# Substitutions in a nanobody designed against BolA

The target is the bacterial DNA-binding transcriptional regulator BolA.

Target sequence: MMNDVQAELEARLIAALSPTELSVMDESHLHAGHVGARGGARHFAVRIVSLKFNGLTRMAQHRLVYAAMADLMPHPIHALRIESIATLV

Starting nanobody, numbered sequentially rather than by an antibody scheme: QLQLVESGGGLVQPGGSLRLSCEASGFSDDFNGEYWYRQAPGKQRELVAFIFDDGSTKYADSVKGRFTISRDNAKNTVYLQMNSLRPEDTAIYYCAKLYLENDELSPYWGKGTPVTVSS

Backbone model:
């Protein structure tokens, strides 16, 4: 129950991007005093390795991550730090 | 400098229509995902509608079939056409646009435009 938002984010990224590596970290405690933390909004860091990133610019890779979870922003997820990594062949 | 300016809010009767506008300036063309959110007094902000750079859209279940989001890229403006308005649509409506800085994707918010639906 405590990480329902995190679990939903993970499931969406798995379904959309078939990652070979995925790390989702709740960083909300690092932003507790910021305006974005008002109302219990969550901050996440995502590290994701996927073949679907191959041949894409970093911006296009971030766009793919965003597309999988856009309706979760900005609420309940206020901010998303993204490290996207293409899989070498 | 980054700027989002909402307009088109006001007082309207139930069943009426309003068209909200959000004009963006100073943003990079790298992200075109834009949102409309609303916040009623004492409630959390909730997603109303989203439009992505490929034209795909998403709507909250409570507004599907009544609200339409659209974008005019030449004017850097996103619209929300709100039809068949109900008292529960009363809120401050915010547009938001994604902004990437230091690998962090987060929304930049407008100041909001109030909408009141009341007889």
């Amino acid at each position: 129950m405590m990480n329902d938002v995190q679990a939903e984010l993970e499931a969406r990224l798995i379904a959309a991007l078939s990652p070979t590596e995925l790390s989702v970290m709740d960083e909300s405690h690092l932003h507790a005093g910021h305006v974005g933390a008002r109302g219990g909004a969550r901050h996440f860091a995502v590290r994701i390795v996927s073949l679907k990133f191959n041949g894409l610019t970093r911006m296009a890779q971030h766009r793919l991550v965003y597309a999988a979870m856009a309706d979760l922003m900005p609420h309940p997820i206020h901010a998303l730090r993204i490290e996207s990594i293409a899989t070498l062949v | 400098q980054l700027q989002l300016v909402e307009s088109g809010g006001g007082l309207v009767q139930p069943g009426g229509s309003l068209r909200l506008s959000c004009e963006a300036s100073g943003f990079s063309d790298d992200f075109n995902g834009e949102y409309w959110y609303r916040q009623a007094p004492g409630k959390q902000r909730e997603l109303v509608a989203f439009i992505f750079d490929d034209g795909s859209t998403k709507y909250a279940d409570s507004v599907k079939g009544r609200f339409t989001i659209s974008r005019d890229n030449a004017k850097n403006t996103v619209y929300l056409q709100m039809n068949s308005l109900r008292p529960e649509d009363t809120a401050i409506y915010y547009c938001a646009k994604l902004y990437l800085e230091n690998d962090e994707l987060s929304p930049y918010w407008g100041k909001g435009t109030p909408v009141t639906v009341s007889s």

Every structure and outcome here is a model's prediction, not an experimental result.

1. Problem: Is BolA predicted to be bound less tightly after the nanobody substitution D103L? Solution: No, about equally tightly, so the starting design remains the incumbent. In CDR3, D103 forms a salt bridge with target R58 and a backbone hydrogen bond with target I82. Leucine loses both and only grazes target L80, R81 and I82. The contacts do not explain why this costs so little.

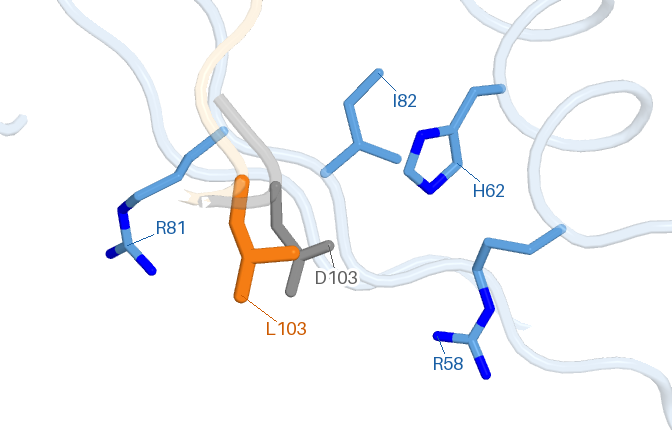
D103L near target R58, H62, R81 and I82, with the old side chain gray, the new one orange and target residues blue. Here and below, any dashes link polar atoms that lie close in one sampled model; the description keeps to bonds found in a majority of the models.

2. Problem: True or false: L105R makes the nanobody a weaker predicted binder. Solution: True, it is predicted to be weaker. L105 in CDR3 rests against target Y66 and I82 and pairs its backbone with target L80. With arginine, the model finds no reliable arrangement of the complex, perhaps because a charged side chain suits this largely nonpolar patch poorly.

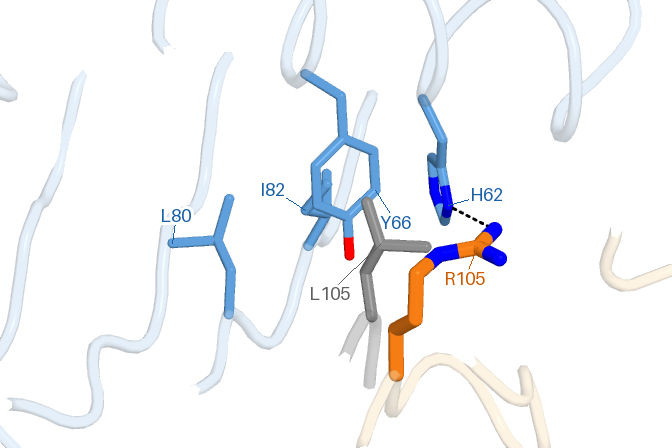
L105R beside target H62, Y66, L80 and I82.

3. Problem: What consequence does K58G have for predicted binding? Solution: Modelled binding becomes weaker. K58 in CDR2 forms a salt bridge with target D71 but also lies near the like-charged target R12. Glycine leaves the nanobody's placement uncertain, suggesting that the lysine contributes more than any repulsion takes away.

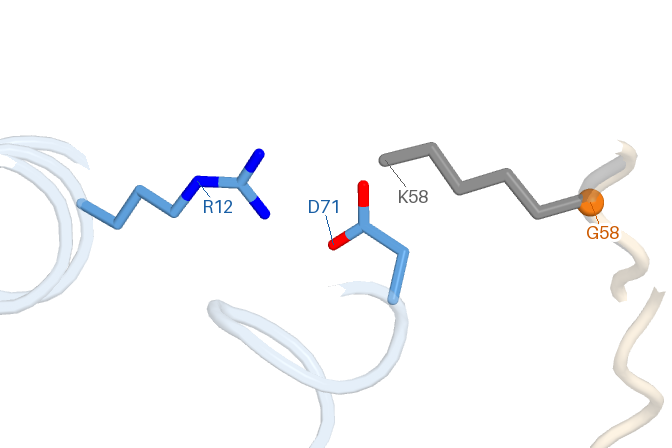
K58G laid onto the earlier design's pose, with target R12 and D71.

4. Problem: Before P107S goes on an order sheet, is it expected to hurt binding? Solution: No, it is predicted to help, and this variant becomes the incumbent. Serine keeps the CDR3 proline's contacts with target P74 and H78 and adds hydrogen bonds to the H78 backbone from both its own backbone and its side chain. Proline has neither an amide hydrogen nor a hydroxyl to donate, which plausibly explains the gain. Nearby, binder E104 shifts from target A79 to R81.

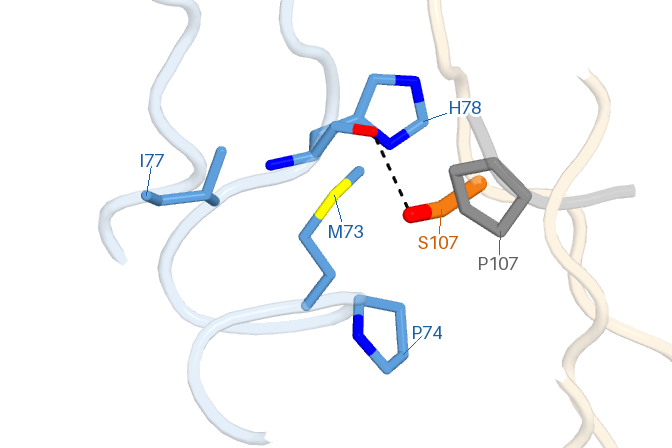
P107S with target M73, P74, I77 and H78.

5. Problem: Is L105F a good idea or a bad idea for predicted binding? Solution: A bad idea; computed binding drops. In the incumbent, L105 touches target Y66 and M73. Phenylalanine keeps these and the backbone bond to target L80, and also reaches target H62 and I82, while binder L100 loses H62. The larger ring may win its new contacts by crowding its neighbors.

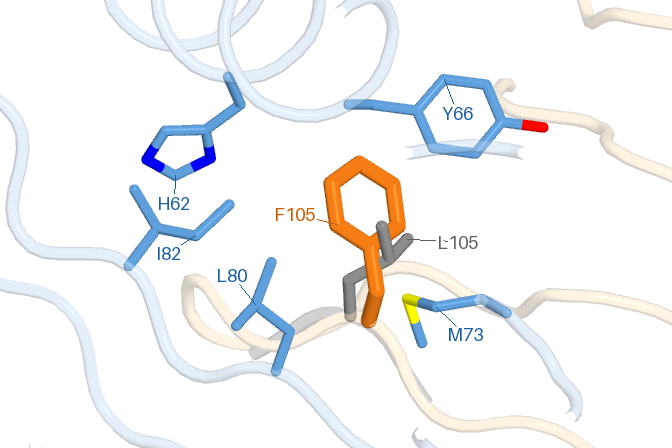
L105F among target H62, Y66, M73, L80 and I82.

6. Problem: Will S106L let the nanobody engage BolA more strongly in the model? Solution: No, predicted binding is far weaker. Both serine and leucine at this CDR3 position merely brush target H78 and A79, so the contacts leave the loss unexplained.

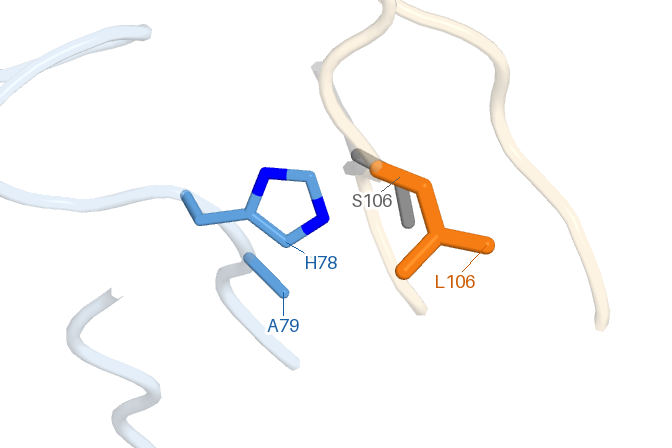
S106L next to target H78 and A79.

7. Problem: Is the target expected to be bound less tightly after N32Y? Solution: Yes, much less tightly, according to the prediction. N32 in CDR1 makes only glancing contact with target Y66, yet the tyrosine variant cannot be placed with confidence. A bulky ring may disturb the shape of the loop.

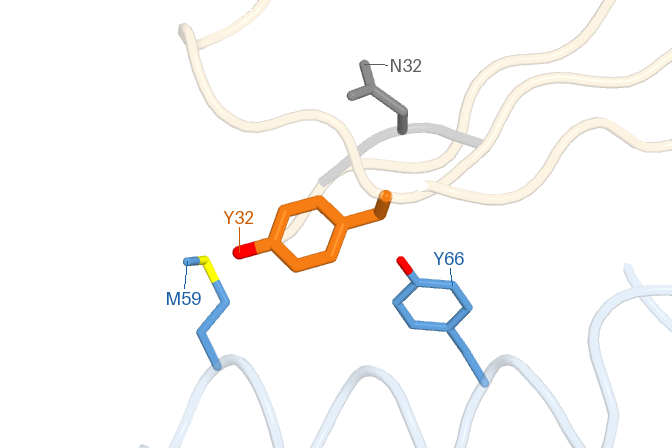
N32Y near target M59 and Y66.

8. Problem: True or false: K58G, now on top of P107S, weakens predicted binding. Solution: True, the modelled binder is far weaker. Here the lysine pairs with target D71 without lying close to target R12, and glycine again yields no dependable complex. The repeated loss suggests that the salt bridge matters, though glycine's flexibility could also contribute.

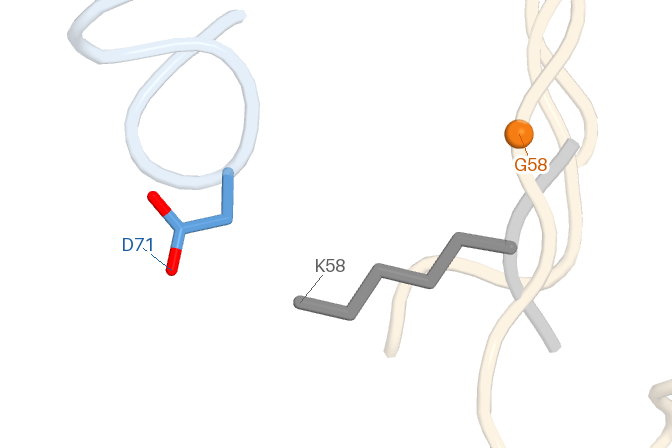
K58G with target D71.

9. Problem: What does G33F do to modelled binding? Solution: Predicted binding becomes much weaker. G33 in CDR1 scarcely meets target Y66, and with phenylalanine the docking is unresolved. The loop may need the space, or the unusual backbone angles, that glycine allows.

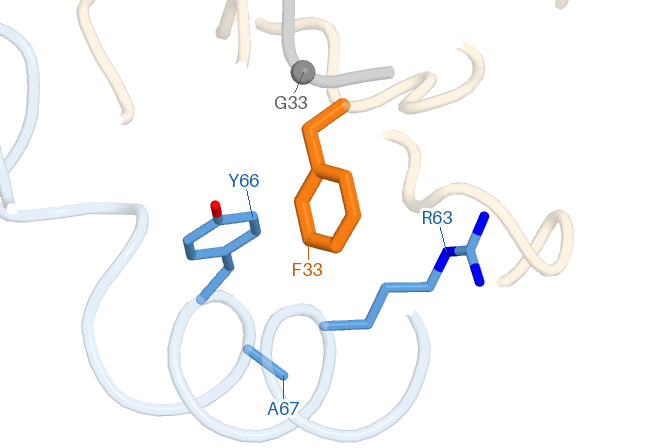
G33F beside target R63, Y66 and A67.

10. Problem: Would ordering F31Y mean a loss of predicted binding? Solution: Yes, computed binding suffers. F31 in CDR1 lies against target M59, R63 and Y66. Tyrosine gives up R63, and binder Y35 loses its hydrogen bond to target Y66. The added hydroxyl gains no hydrogen bond with BolA and may push the ring out of position.

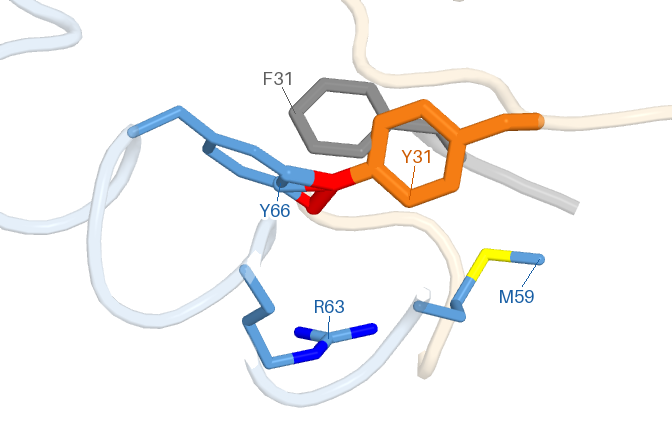
F31Y with target M59, R63 and Y66.

11. Problem: D103N: good or bad for computed affinity? Solution: Bad; predicted affinity falls sharply. Asparagine preserves the incumbent's contact with target H62 and backbone bond to target I82, but loses the salt bridge to target R58. Since the side chains are alike in shape, charge seems to matter in this design, although uncharged leucine is tolerated in the starting one.

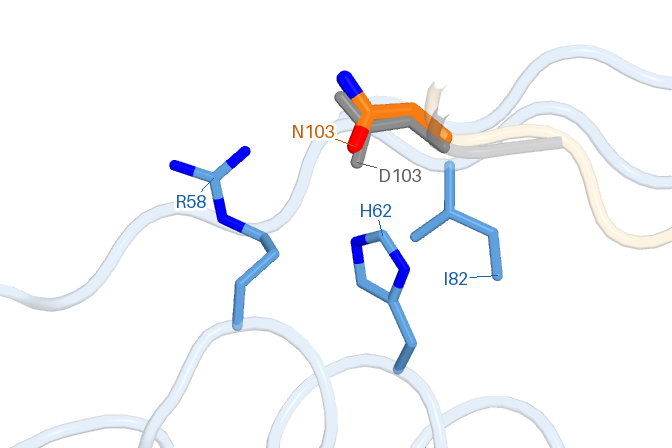
D103N near target R58, H62 and I82.

12. Problem: Is Y35V predicted to let the binder engage more strongly? Solution: No, far less strongly in the model. Y35 in CDR1 hydrogen-bonds to target Y66 and the backbones of target A70 and M73, while nestling against M73 and P74. The valine variant has no settled position on BolA. Short and lacking a hydroxyl, valine probably cannot replace this network.

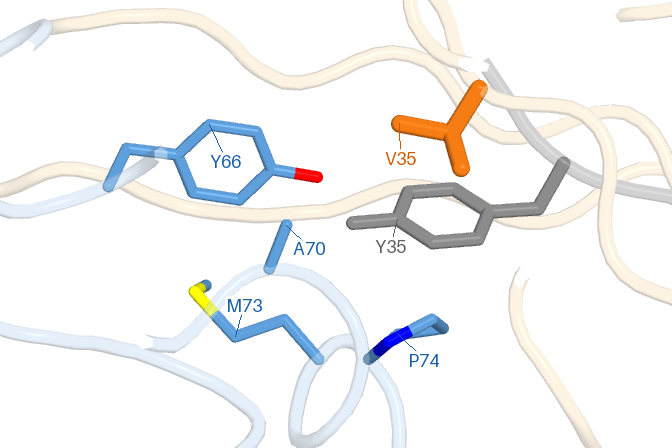
Y35V among target Y66, A70, M73 and P74.

13. Problem: Will BolA be held less tightly in the model after D103Q? Solution: Yes, the predicted hold is far looser. Aspartate engages target R58, H62 and I82, whereas the glutamine complex is too uncertain for contacts to be read. Lost charge may again contribute, along with added length.

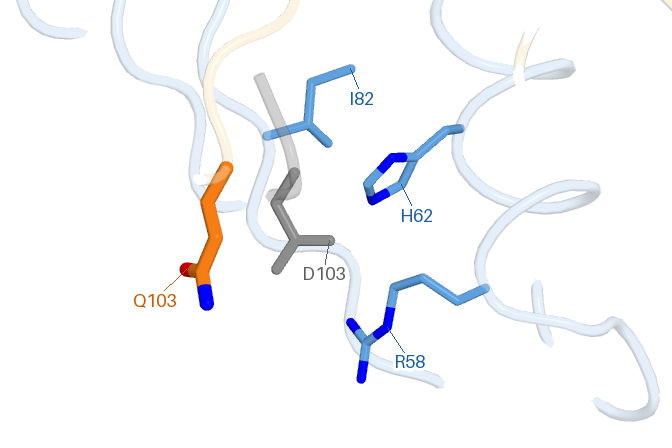
D103Q beside target R58, H62 and I82.

14. Problem: True or false: S107L gives a weaker predicted binder. Solution: True, modelled binding weakens. Leucine touches target M73 and P74 but gives up serine's packing and hydrogen bonds with target H78. Both proline and leucine lack those bonds and fare worse than serine, supporting the inference that the bonds are useful.

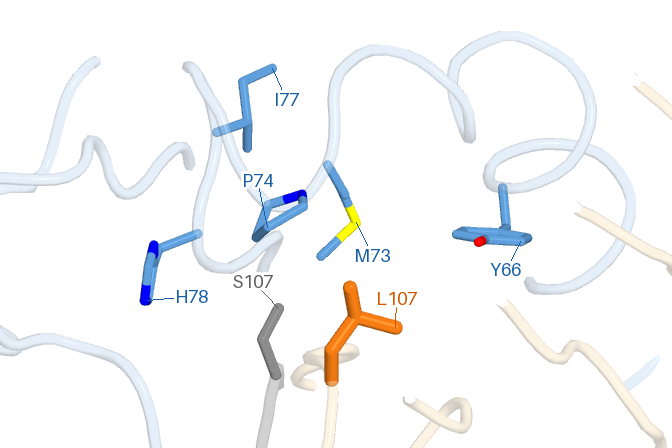
S107L with target Y66, M73, P74, I77 and H78.

15. Problem: What consequence does L98W have for computed binding? Solution: Binding is predicted to be far weaker. Tryptophan retains this CDR3 leucine's contacts with target Y66 and M73 and adds target A70. However, binder Y35 loses its hydrogen bond to Y66, binder F50 loses its contact with Y66, and binder L100 parts from target H62. The large ring seems to displace useful neighbors.

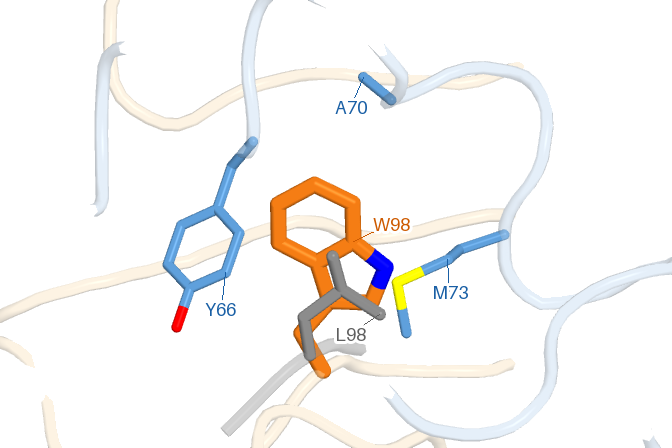
L98W near target Y66, A70 and M73.

16. Problem: Before L105M is ordered, does the model say it hurts binding? Solution: Yes, predicted binding suffers greatly. Leucine sits against target Y66 and M73, but methionine produces no trustworthy placement. Alongside the arginine and phenylalanine results, this suggests that the site needs leucine's branched shape as well as its nonpolar character.

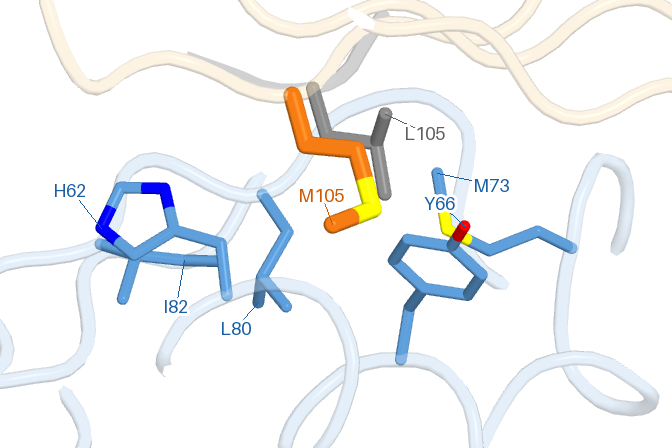
L105M among target H62, Y66, M73, L80 and I82.

17. Problem: Is D103G a good or a bad move for predicted binding? Solution: A bad one; expected binding drops. Glycine keeps the backbone bond to target I82 but loses the salt bridge to target R58 and the contact with target H62. This fits a role for aspartate's charge in the incumbent, though the contacts do not explain why glycine costs less than asparagine.

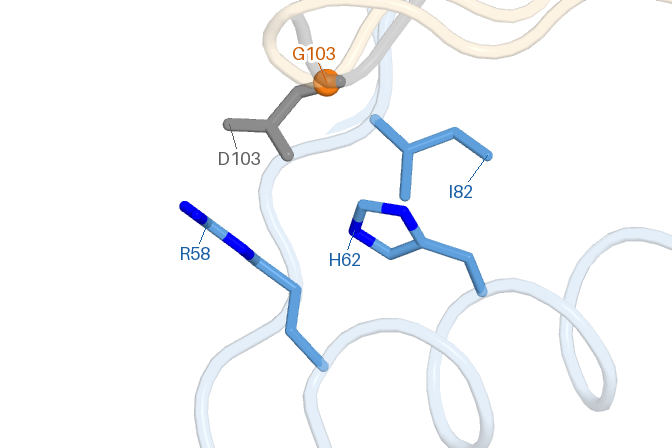
D103G with target R58, H62 and I82.

18. Problem: Will F52I let the nanobody engage its target more strongly, as modelled? Solution: Yes, predicted binding is far stronger, and F52I joins P107S in the new incumbent. In CDR2, phenylalanine touches target A70, whereas isoleucine meets target Y66. Binder Y35 also gains packing against Y66, and binder F50 moves from Y66 to target D71. The smaller, branched side chain may let this group settle more closely around the target helix.

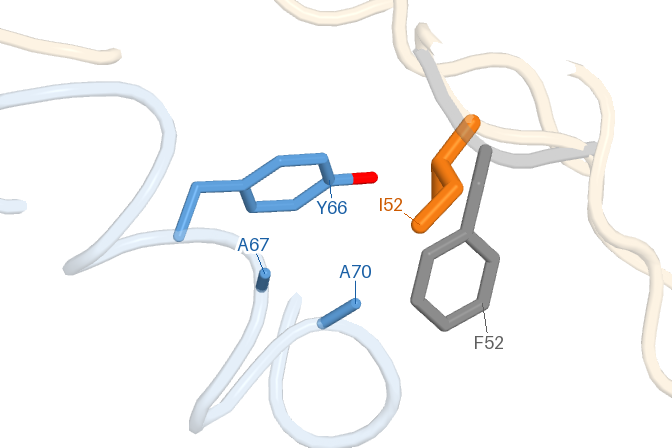
F52I beside target Y66, A67 and A70.

19. Problem: Is BolA predicted to be bound less tightly after S106Q? Solution: Yes, computed binding is much weaker. Glutamine, like serine, only skims target H78 and A79, while binder D30 and Y35 gain contacts with target M59 and A70, respectively. None of this explains the loss. Since leucine also fares poorly here, the loop's shape may depend on a small residue.

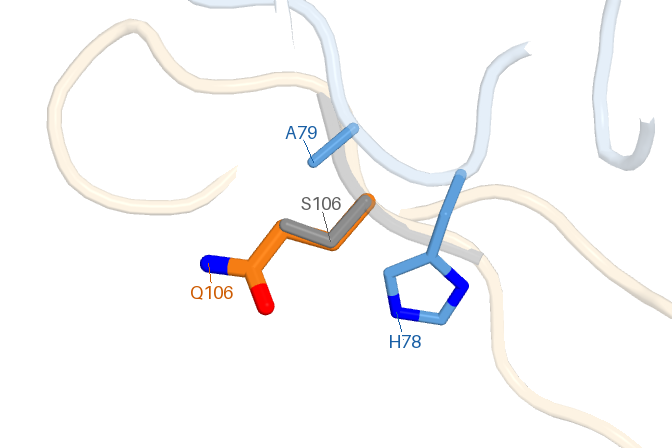
S106Q next to target H78 and A79.

The best design overall carries P107S and F52I. It is predicted to bind far better than the starting nanobody, and its interface is modelled with confidence.

Final sequence: QLQLVESGGGLVQPGGSLRLSCEASGFSDDFNGEYWYRQAPGKQRELVAFIIDDGSTKYADSVKGRFTISRDNAKNTVYLQMNSLRPEDTAIYYCAKLYLENDELSSYWGKGTPVTVSS

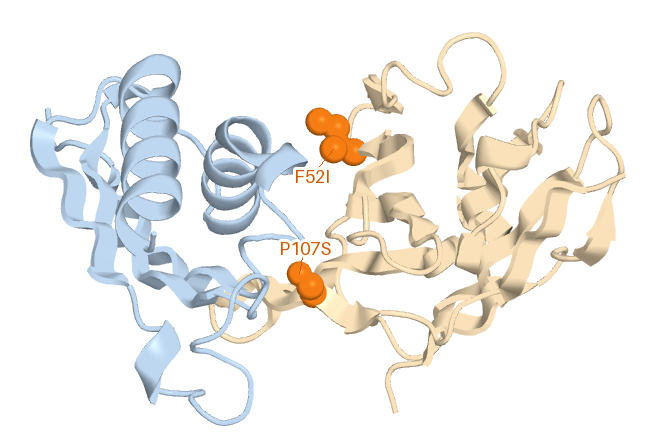
The whole final complex, with BolA pale blue, the nanobody pale orange and the side chains changed by F52I and P107S as orange spheres.

The predictions favor a binder that surrounds target Y66, M73 and P74 with closely fitting nonpolar and aromatic side chains. On the nanobody, that means phenylalanine at 31, isoleucine at 52, leucines at 98 and 105, and a hydrogen-bonding tyrosine at 35. They also favor a CDR3 whose backbone pairs with target I82, L80 and H78 through binder positions 103, 105 and 107, with serine at 107 adding a side-chain hydrogen bond.

Complementary charges are favored too: binder K58 opposite target D71 and, at least once S107 is present, binder D103 opposite target R58. Binder D53 pairs with target R63, though no trial tests it.

The predictions disfavor bulky replacements at binder positions 32, 33 and 106, even though the original residues hardly touch BolA. They also disfavor an added hydroxyl at 31, arginine or methionine at 105, and large rings at 98 or 105, whose new contacts come with losses for their neighbors.